Side-chain recognition between a minibinder and an ABM domain protein

The target is an ABM domain-containing protein from Cyanobacteriota: MVIEFLKFKVTPELREKFIQKDAEIWTTALSGYPGFLSKEVWIEPNVPTEVVMIIRWATREQWKSIPTEQLDKIDAKFAQQMGKTYELIQSSEYQVRKFPQS

The starting binder has 75 residues: SAEALAERMIAETRALIEEIGRAASDDEAMQLYQQAMRIVIRGEELFGEEFSRRMAESKARLKEYRDALRDFASQ

Backbone model:
């Protein structure tokens, strides 16, 4: 299992719109691909300018098999809805090695 | 005018492609790539196949960057 970690800087007045449009456009599109397991969206209560996304993929190969052309189309649709109100400030990959037992 | 908008979109895409070549990091290059692709896709929606033909060289350059950046592309 692979974790995709994303952090965005957002216009704080538009943070909830960003989260809503992300669900409608990005999450809806990704949920149709093999290997997509889940997506969580996190906020830090005292940091209204940031949004964190945690995306779980079954395998790295399935995550990286999504055609880049399709990712570009989804990105363009989302960017058209949101304009210049957000910026990706961190993108990281984590590989799960051990799970808690209990 | 429609032609003036199309010409501005083509020129802006070319400028962004030059900036990708001078990017200081893969993250910067990826963001510039995405900005360029947003213009290409919007222009194709507005102007259709003629715009795509005019953008053929730019799209080829962007495809090269897309292939090089594949391991860093996400969302």
């Amino acid at each position: 299992m692979v974790i995709e970690f994303l952090k965005f800087k957002v216009t704080p007045e538009l943070r909830e719109k960003f989260i809503q449009k992300d669900a409608e456009i990005w999450t809806t599109a990704l949920s149709g691909y093999p290997g997509f397991l889940s997506k969580e969206v996190w906020i830090e209560p005292n940091v209204p300018t940031e949004v964190v996304m945690i995306i779980r993929w079954a395998t790295r190969e399935q995550w990286k098999s999504i055609p880049t052309e399709q990712l570009d189309k989804i990105d363009a649709k989302f960017a058209q809805q949101m304009g210049k109100t957000y910026e990706l400030i961190q993108s990281s990959e984590y590989q799960v090695r051990k799970f808690p037992q209990s | 005018s429609a032609e003036a908008l199309a010409e501005r979109m083509i020129a802006e895409t070319r400028a962004l492609i030059e900036e990708i070549g001078r990017a200081a990091s893969d993250d910067e290059a990826m963001q510039l790539y995405q900005q360029a692709m947003r213009i290409v896709i919007r222009g194709e929606e507005l102007f259709g196949e003629e715009f795509s033909r005019r953008m053929a060289e730019s799209k080829a350059r962007l495809k090269e960057y897309r292939d090089a950046l594949r391991d860093f592309a996400s969302q």

The binder's second helix lies along a helical stretch of the target, from Asp72 to Gln80, and its third helix meets target Thr68. Its C-terminal loop passes target Arg60 and ends in a pocket lined by target Leu6, Phe8, Asp22 and Trp26. All structures and binding effects described here are computed, not measured. Mutations always refer to the binder, and each round tests them against the parent sequence, the best design so far.

1. Arg38→His/Phe72→Gln replaces an arginine that pairs with target Asp75 and lies against Ala76 and Ala79, along with a loop phenylalanine that has no steady partner. Predicted affinity is far lower. No reliable binding mode emerges; the loss of the salt bridge may contribute.

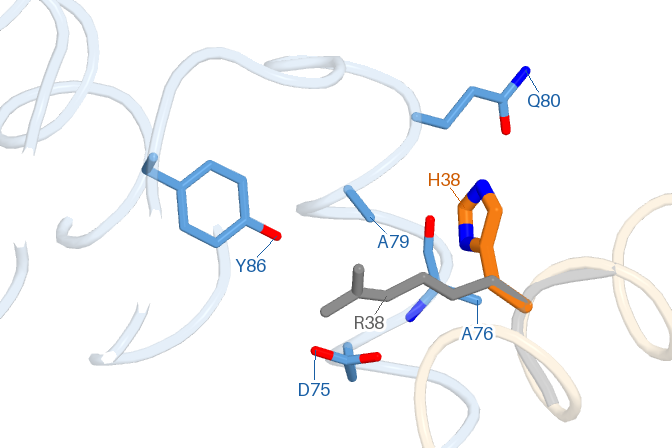
Arg38→His on the parent's pose near target Asp75, Ala76 and Ala79, with the old side chain gray, the new one orange and target residues blue. The close-ups each come from a single predicted structure, whose polar contacts are dashed; only those that persist from model to model count as bonds in the text.

2. In Arg42→Leu/Glu45→Ser/Arg66→Thr, the original Arg42 rests on target Gln80, Glu45 grazes that residue, and Arg66 leans on target Thr68. The variant is a much poorer predicted binder. Its placement is uncertain, leaving the three effects unresolved.

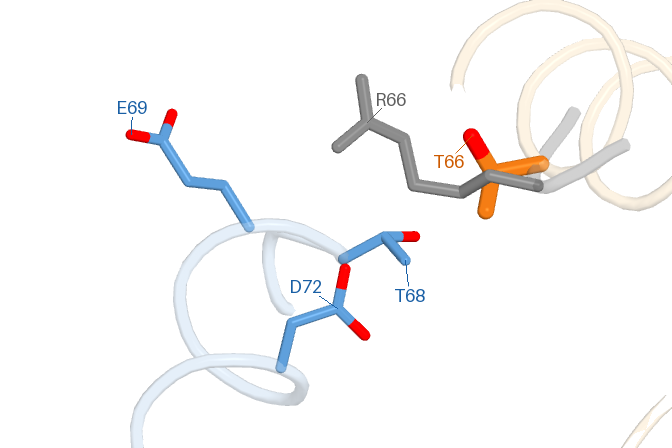
Arg66→Thr on the parent's pose, beside target Thr68, Glu69 and Asp72.

3. Arg66→Leu/Arg70→Trp exchanges two arginines that touch target Thr68, the second only lightly. Computed affinity falls steeply, and the binder finds no dependable position. Removing positive charge near target Glu69 and Asp72 is one possible cause.

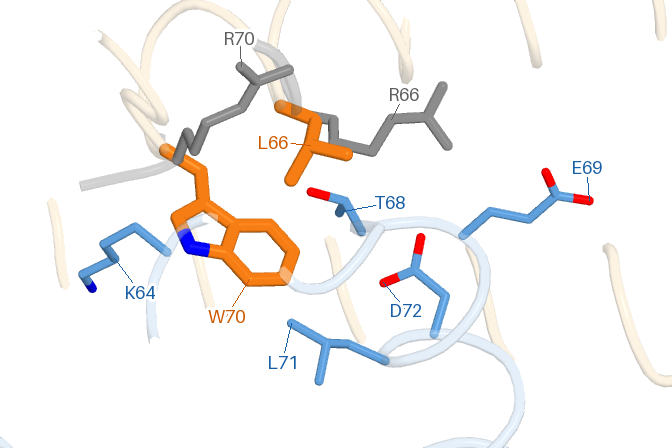
Arg66→Leu/Arg70→Trp on the parent's pose, near target Lys64, Thr68 and Glu69.

4. Tyr33→Lys/Phe72→Asn alters a tyrosine that packs against and hydrogen-bonds to target Asp72, plus the unengaged loop phenylalanine. The result is a far poorer predicted binder, with no trustworthy complex. Lysine could pair with aspartate, but may be no substitute for the ring's packing.

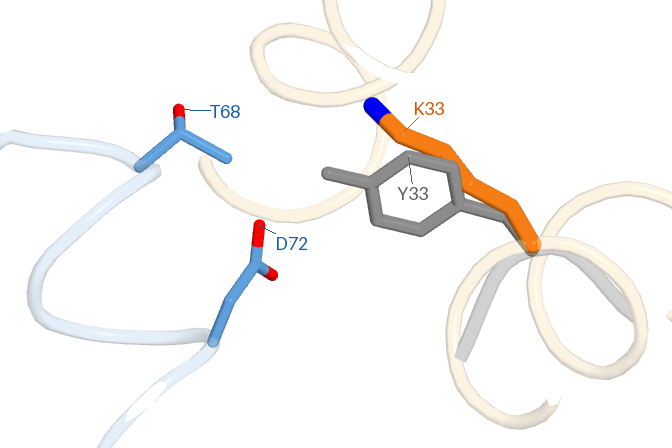
Tyr33→Lys on the parent's pose, with target Thr68 and Asp72.

5. Asp71→Glu/Ala73→Pro lengthens the loop acid paired with target Arg60 and replaces an alanine that brushes target Lys64. Predicted affinity is higher, and this becomes the parent sequence. Glu71 bridges to target Arg60 and Lys64, though close to the like-charged Glu93. Pro73 sits against target Leu6 and Leu88, while binder Ser74 gains hydrogen bonds to target Glu4 and Trp63. Proline may stiffen the loop in a useful shape, but its effect is not isolated.

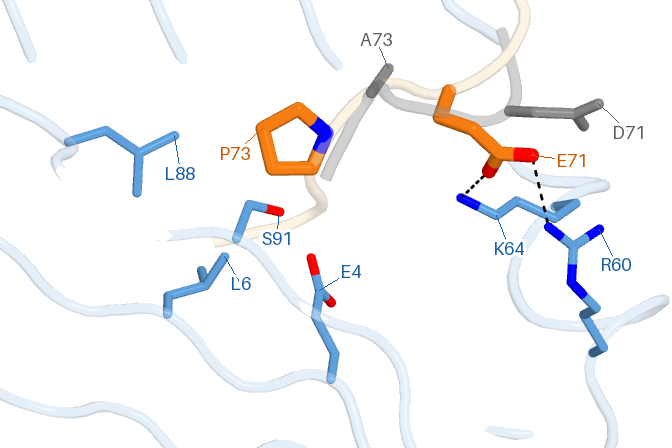
Asp71→Glu/Ala73→Pro among target Leu6, Arg60, Lys64 and Leu88.

6. Glu45→Lys/Glu71→Gly/Gln75→Asp changes a light contact with target Gln80, the bridges to target Arg60 and Lys64, and the pocket residue. Gln75 touches target Leu6, Phe8 and Met53 and hydrogen-bonds to Asp22, Trp26 and Lys39. Modelled affinity is much lower, with no settled pose. An aspartate in this pocket would plausibly be repelled by target Asp22.

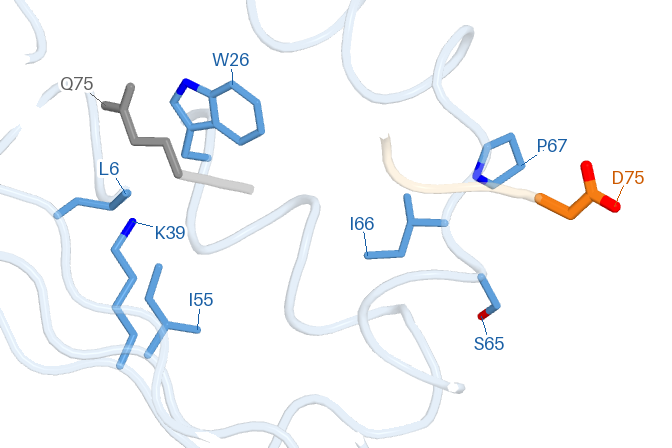
Gln75→Asp on the parent's pose, with target Leu6, Trp26 and Lys39.

7. Arg42→Met/Arg66→Met substitutes the arginines resting on target Gln80 and Thr68. This gives a poorer predicted binder. Met42 only skims target Gln80, which binder Glu45 now hydrogen-bonds, and Met66 retains target Thr68. The contacts explain little, although lost positive charge may matter.

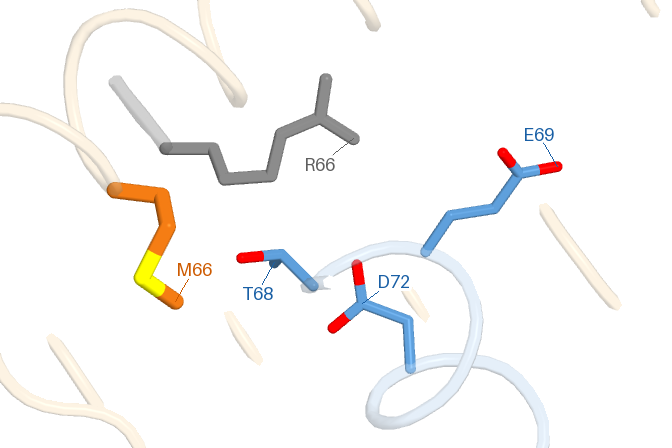
Arg66→Met beside target Thr68, Glu69 and Asp72.

8. Tyr33→His/Gln75→Trp changes the partner of target Asp72 and the glutamine in the pocket. Predicted affinity drops sharply. His33 makes no lasting contact. Trp75 reaches further hydrophobic surface, including target Phe18, Phe78 and Tyr86, but lacks the hydrogen bonds to Asp22 and Trp26. Extra packing apparently cannot offset the combined losses.

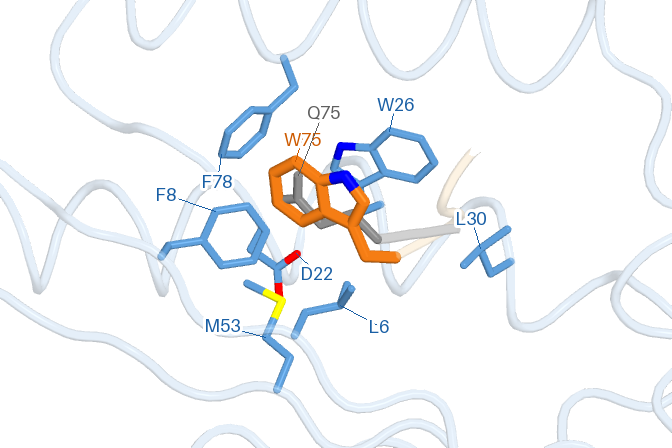
Gln75→Trp among target Phe8, Asp22, Trp26 and Phe78.

9. Met37→Arg/Glu45→Thr acts on the second helix, where Met37 lies against target Asp72 and Glu45 just reaches target Gln80. Expected affinity is far lower, and no convincing pose remains. Despite its complementary charge, arginine may fit poorly in methionine's space.

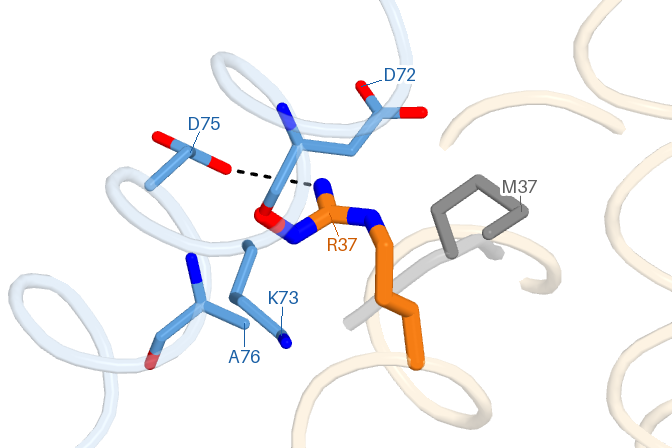
Met37→Arg near target Asp72, Lys73, Asp75 and Ala76.

10. Arg42→Gln/Glu71→Arg replaces the arginine on target Gln80 and reverses the charge facing target Arg60 and Lys64. Predicted affinity is essentially unchanged, so the parent sequence stays. Gln42 has no steady partner, and Arg71 hydrogen-bonds to the backbone of target Ser91. The salt bridges at position 71 thus seem replaceable.

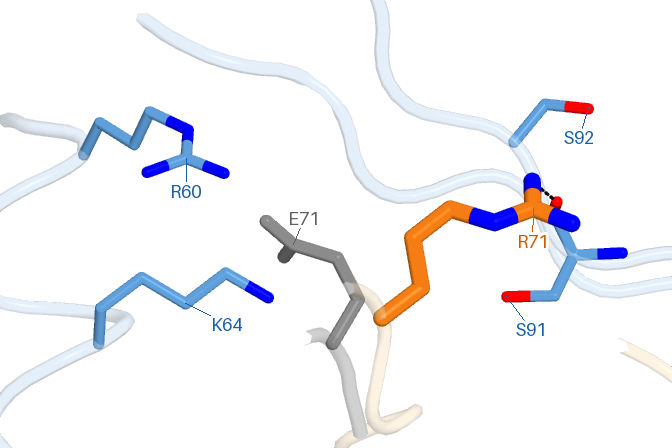
Glu71→Arg with target Arg60, Lys64 and Ser91.

11. Asp27→Leu/Glu71→Asp replaces an unengaged acid in the second helix and shortens the one bridging target Arg60 and Lys64. A better predicted binder results, and both mutations carry forward. Asp71 keeps those bridges, while Leu27 settles against target Leu88 and Ile89. The added hydrophobic contact is a plausible reason, though untested alone.

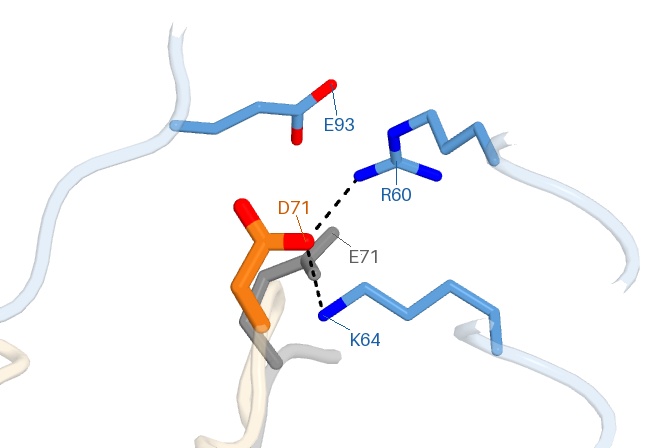
Glu71→Asp with target Arg60, Lys64 and Glu93.

12. Ile10→Met/Arg42→Leu/Gln75→Arg involves a first-helix residue outside the interface, an arginine now only grazing target Gln80, and the glutamine bonded to target Asp22 and Trp26. Computed affinity is higher, making this the parent sequence. Arg75 forms a salt bridge with target Asp22 and a backbone hydrogen bond with Glu4, and lies along Leu6, Trp26 and Ile55. A long chain with a positive tip seems to suit the pocket, despite target Lys39 nearby. Met10 and Leu42 add no contacts, but could act indirectly: binder Glu45, Arg70 and Phe72 gain interactions, while Asp71 loses its bridge to target Lys64.

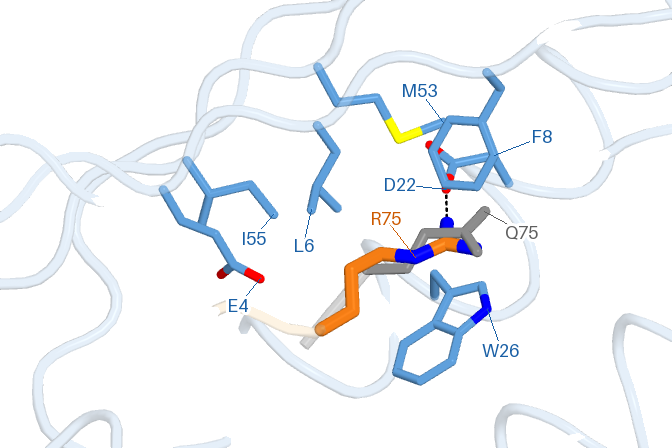
Gln75→Arg among target Glu4, Leu6, Asp22, Trp26 and Ile55.

13. Before Gln31→Lys/Ile41→Ala/Asp71→Glu, Gln31 hydrogen-bonds to the backbone of target Leu88, Ile41 covers target Asp72 and Ala76, and Asp71 pairs with target Arg60. The variant is a far poorer predicted binder. Lys31 pairs with target Glu87 and Glu71 retains target Arg60, but Ala41 scarcely reaches target Ala76. Since earlier parents tolerate Glu71, the lost packing or backbone bond is the likelier cause.

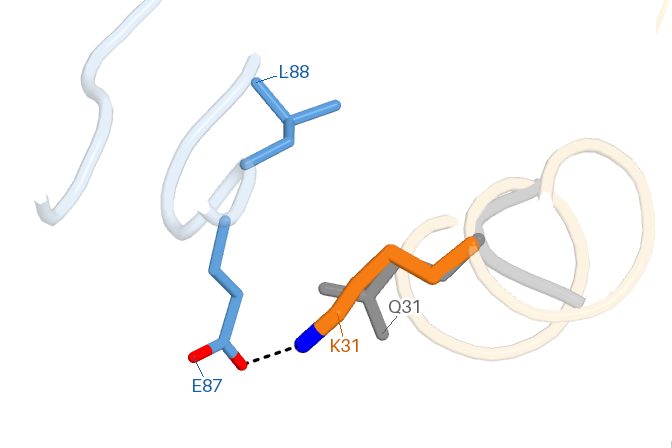
Gln31→Lys beside target Glu87 and Leu88.

14. Asp71→Tyr/Arg75→Trp puts aromatic rings in place of the partners of target Arg60 and Asp22. Modelled affinity is much lower. Tyr71 rests on target Ser91 and Trp75 spreads across the pocket's hydrophobic lining, but neither can form a salt bridge. As in round 8, bulk appears a poor trade for a polar link to target Asp22.

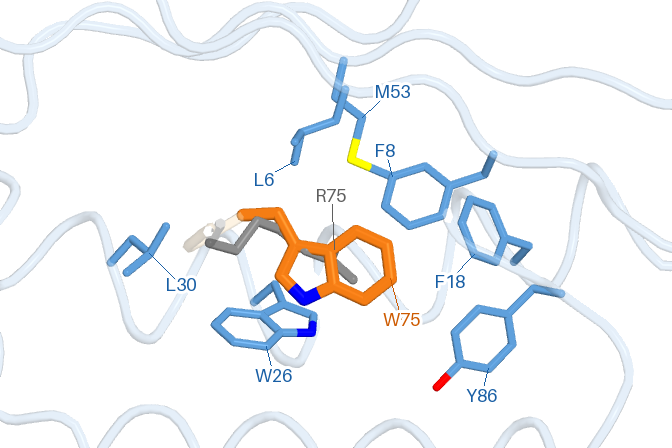
Arg75→Trp among target Leu6, Phe8, Phe18 and Trp26.

15. Gln34→Tyr/Arg38→Ile/Arg75→Tyr replaces a glutamine that skims target Asp75, the arginine bonded to target Asp75 and Tyr86, and the arginine paired with target Asp22. Predicted affinity falls far below the parent's, and the binder cannot be placed with confidence. Leaving those acids unpaired probably contributes.

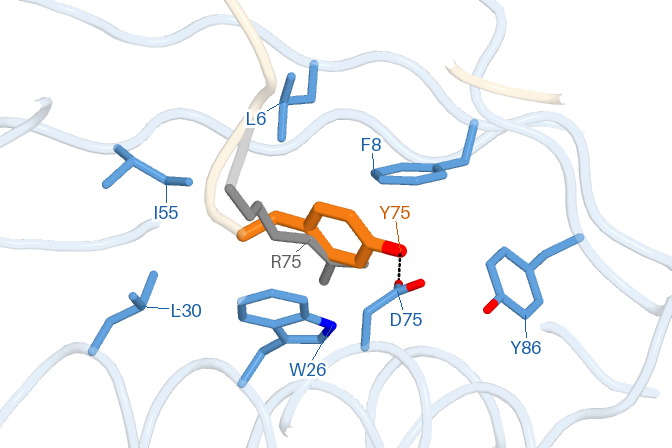
Arg75→Tyr near target Leu6, Phe8, Trp26 and Ile55.

16. Glu45→Gln/Phe72→Glu changes a hydrogen-bond partner of target Gln80 and a phenylalanine that now rests on target Ser91 and makes a backbone hydrogen bond with Lys64. This is a poorer predicted binder. Gln45 keeps its bond, but Glu72 has no steady contact, the pose shifts, and binder Asp71 parts from target Arg60. The ring may help seat the loop, consistent with rounds 1 and 4.

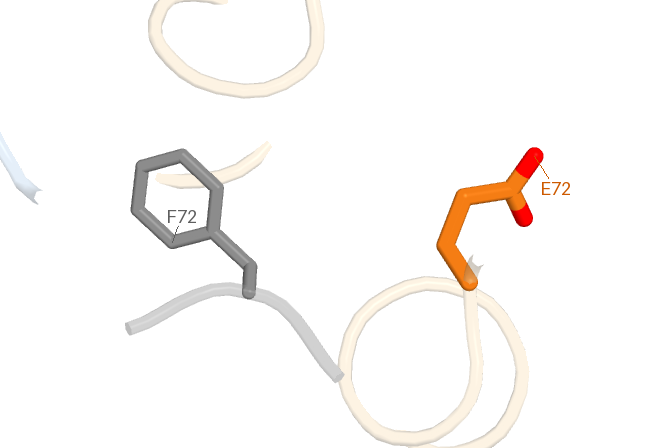
Phe72→Glu, with the parent laid onto the variant's pose and no target residue close enough to draw.

The best design, a far better predicted binder than the start, comes from round 12 and carries Ile10→Met/Asp27→Leu/Arg42→Leu/Ala73→Pro/Gln75→Arg: SAEALAERMMAETRALIEEIGRAASDLEAMQLYQQAMRIVILGEELFGEEFSRRMAESKARLKEYRDALRDFPSR

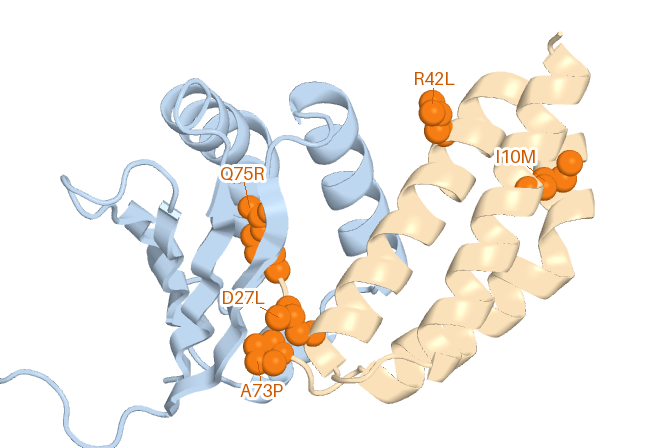
The final complex, with the target pale blue, the binder pale orange and side chains that differ from the start as orange spheres.

Because every round combines mutations, the preferences of single positions are inferences. Along the binder's second helix, the predictions favor a hydrophobic Leu27 against target Leu88 and Ile89, with Gln31 bonding to that strand's backbone. They also favor Tyr33, Met37 and Ile41 packed around target Asp72, and Arg38 paired with target Asp75. In the third helix, arginine is preferred at position 66, beside target Thr68.

In the binder's loop, the predictions favor an aromatic Phe72, a rigid Pro73 and a long hydrogen-bond donor at 75, preferably arginine, that crosses the hydrophobic pocket to reach target Asp22. Binder position 42 is permissive, and 71 accommodates aspartate, glutamate or arginine. Acidic or aromatic residues at 75, polar replacements at 72, a truncated side chain at 41 and removal of Arg38 or Arg66 all accompany lower predicted affinity and are best avoided.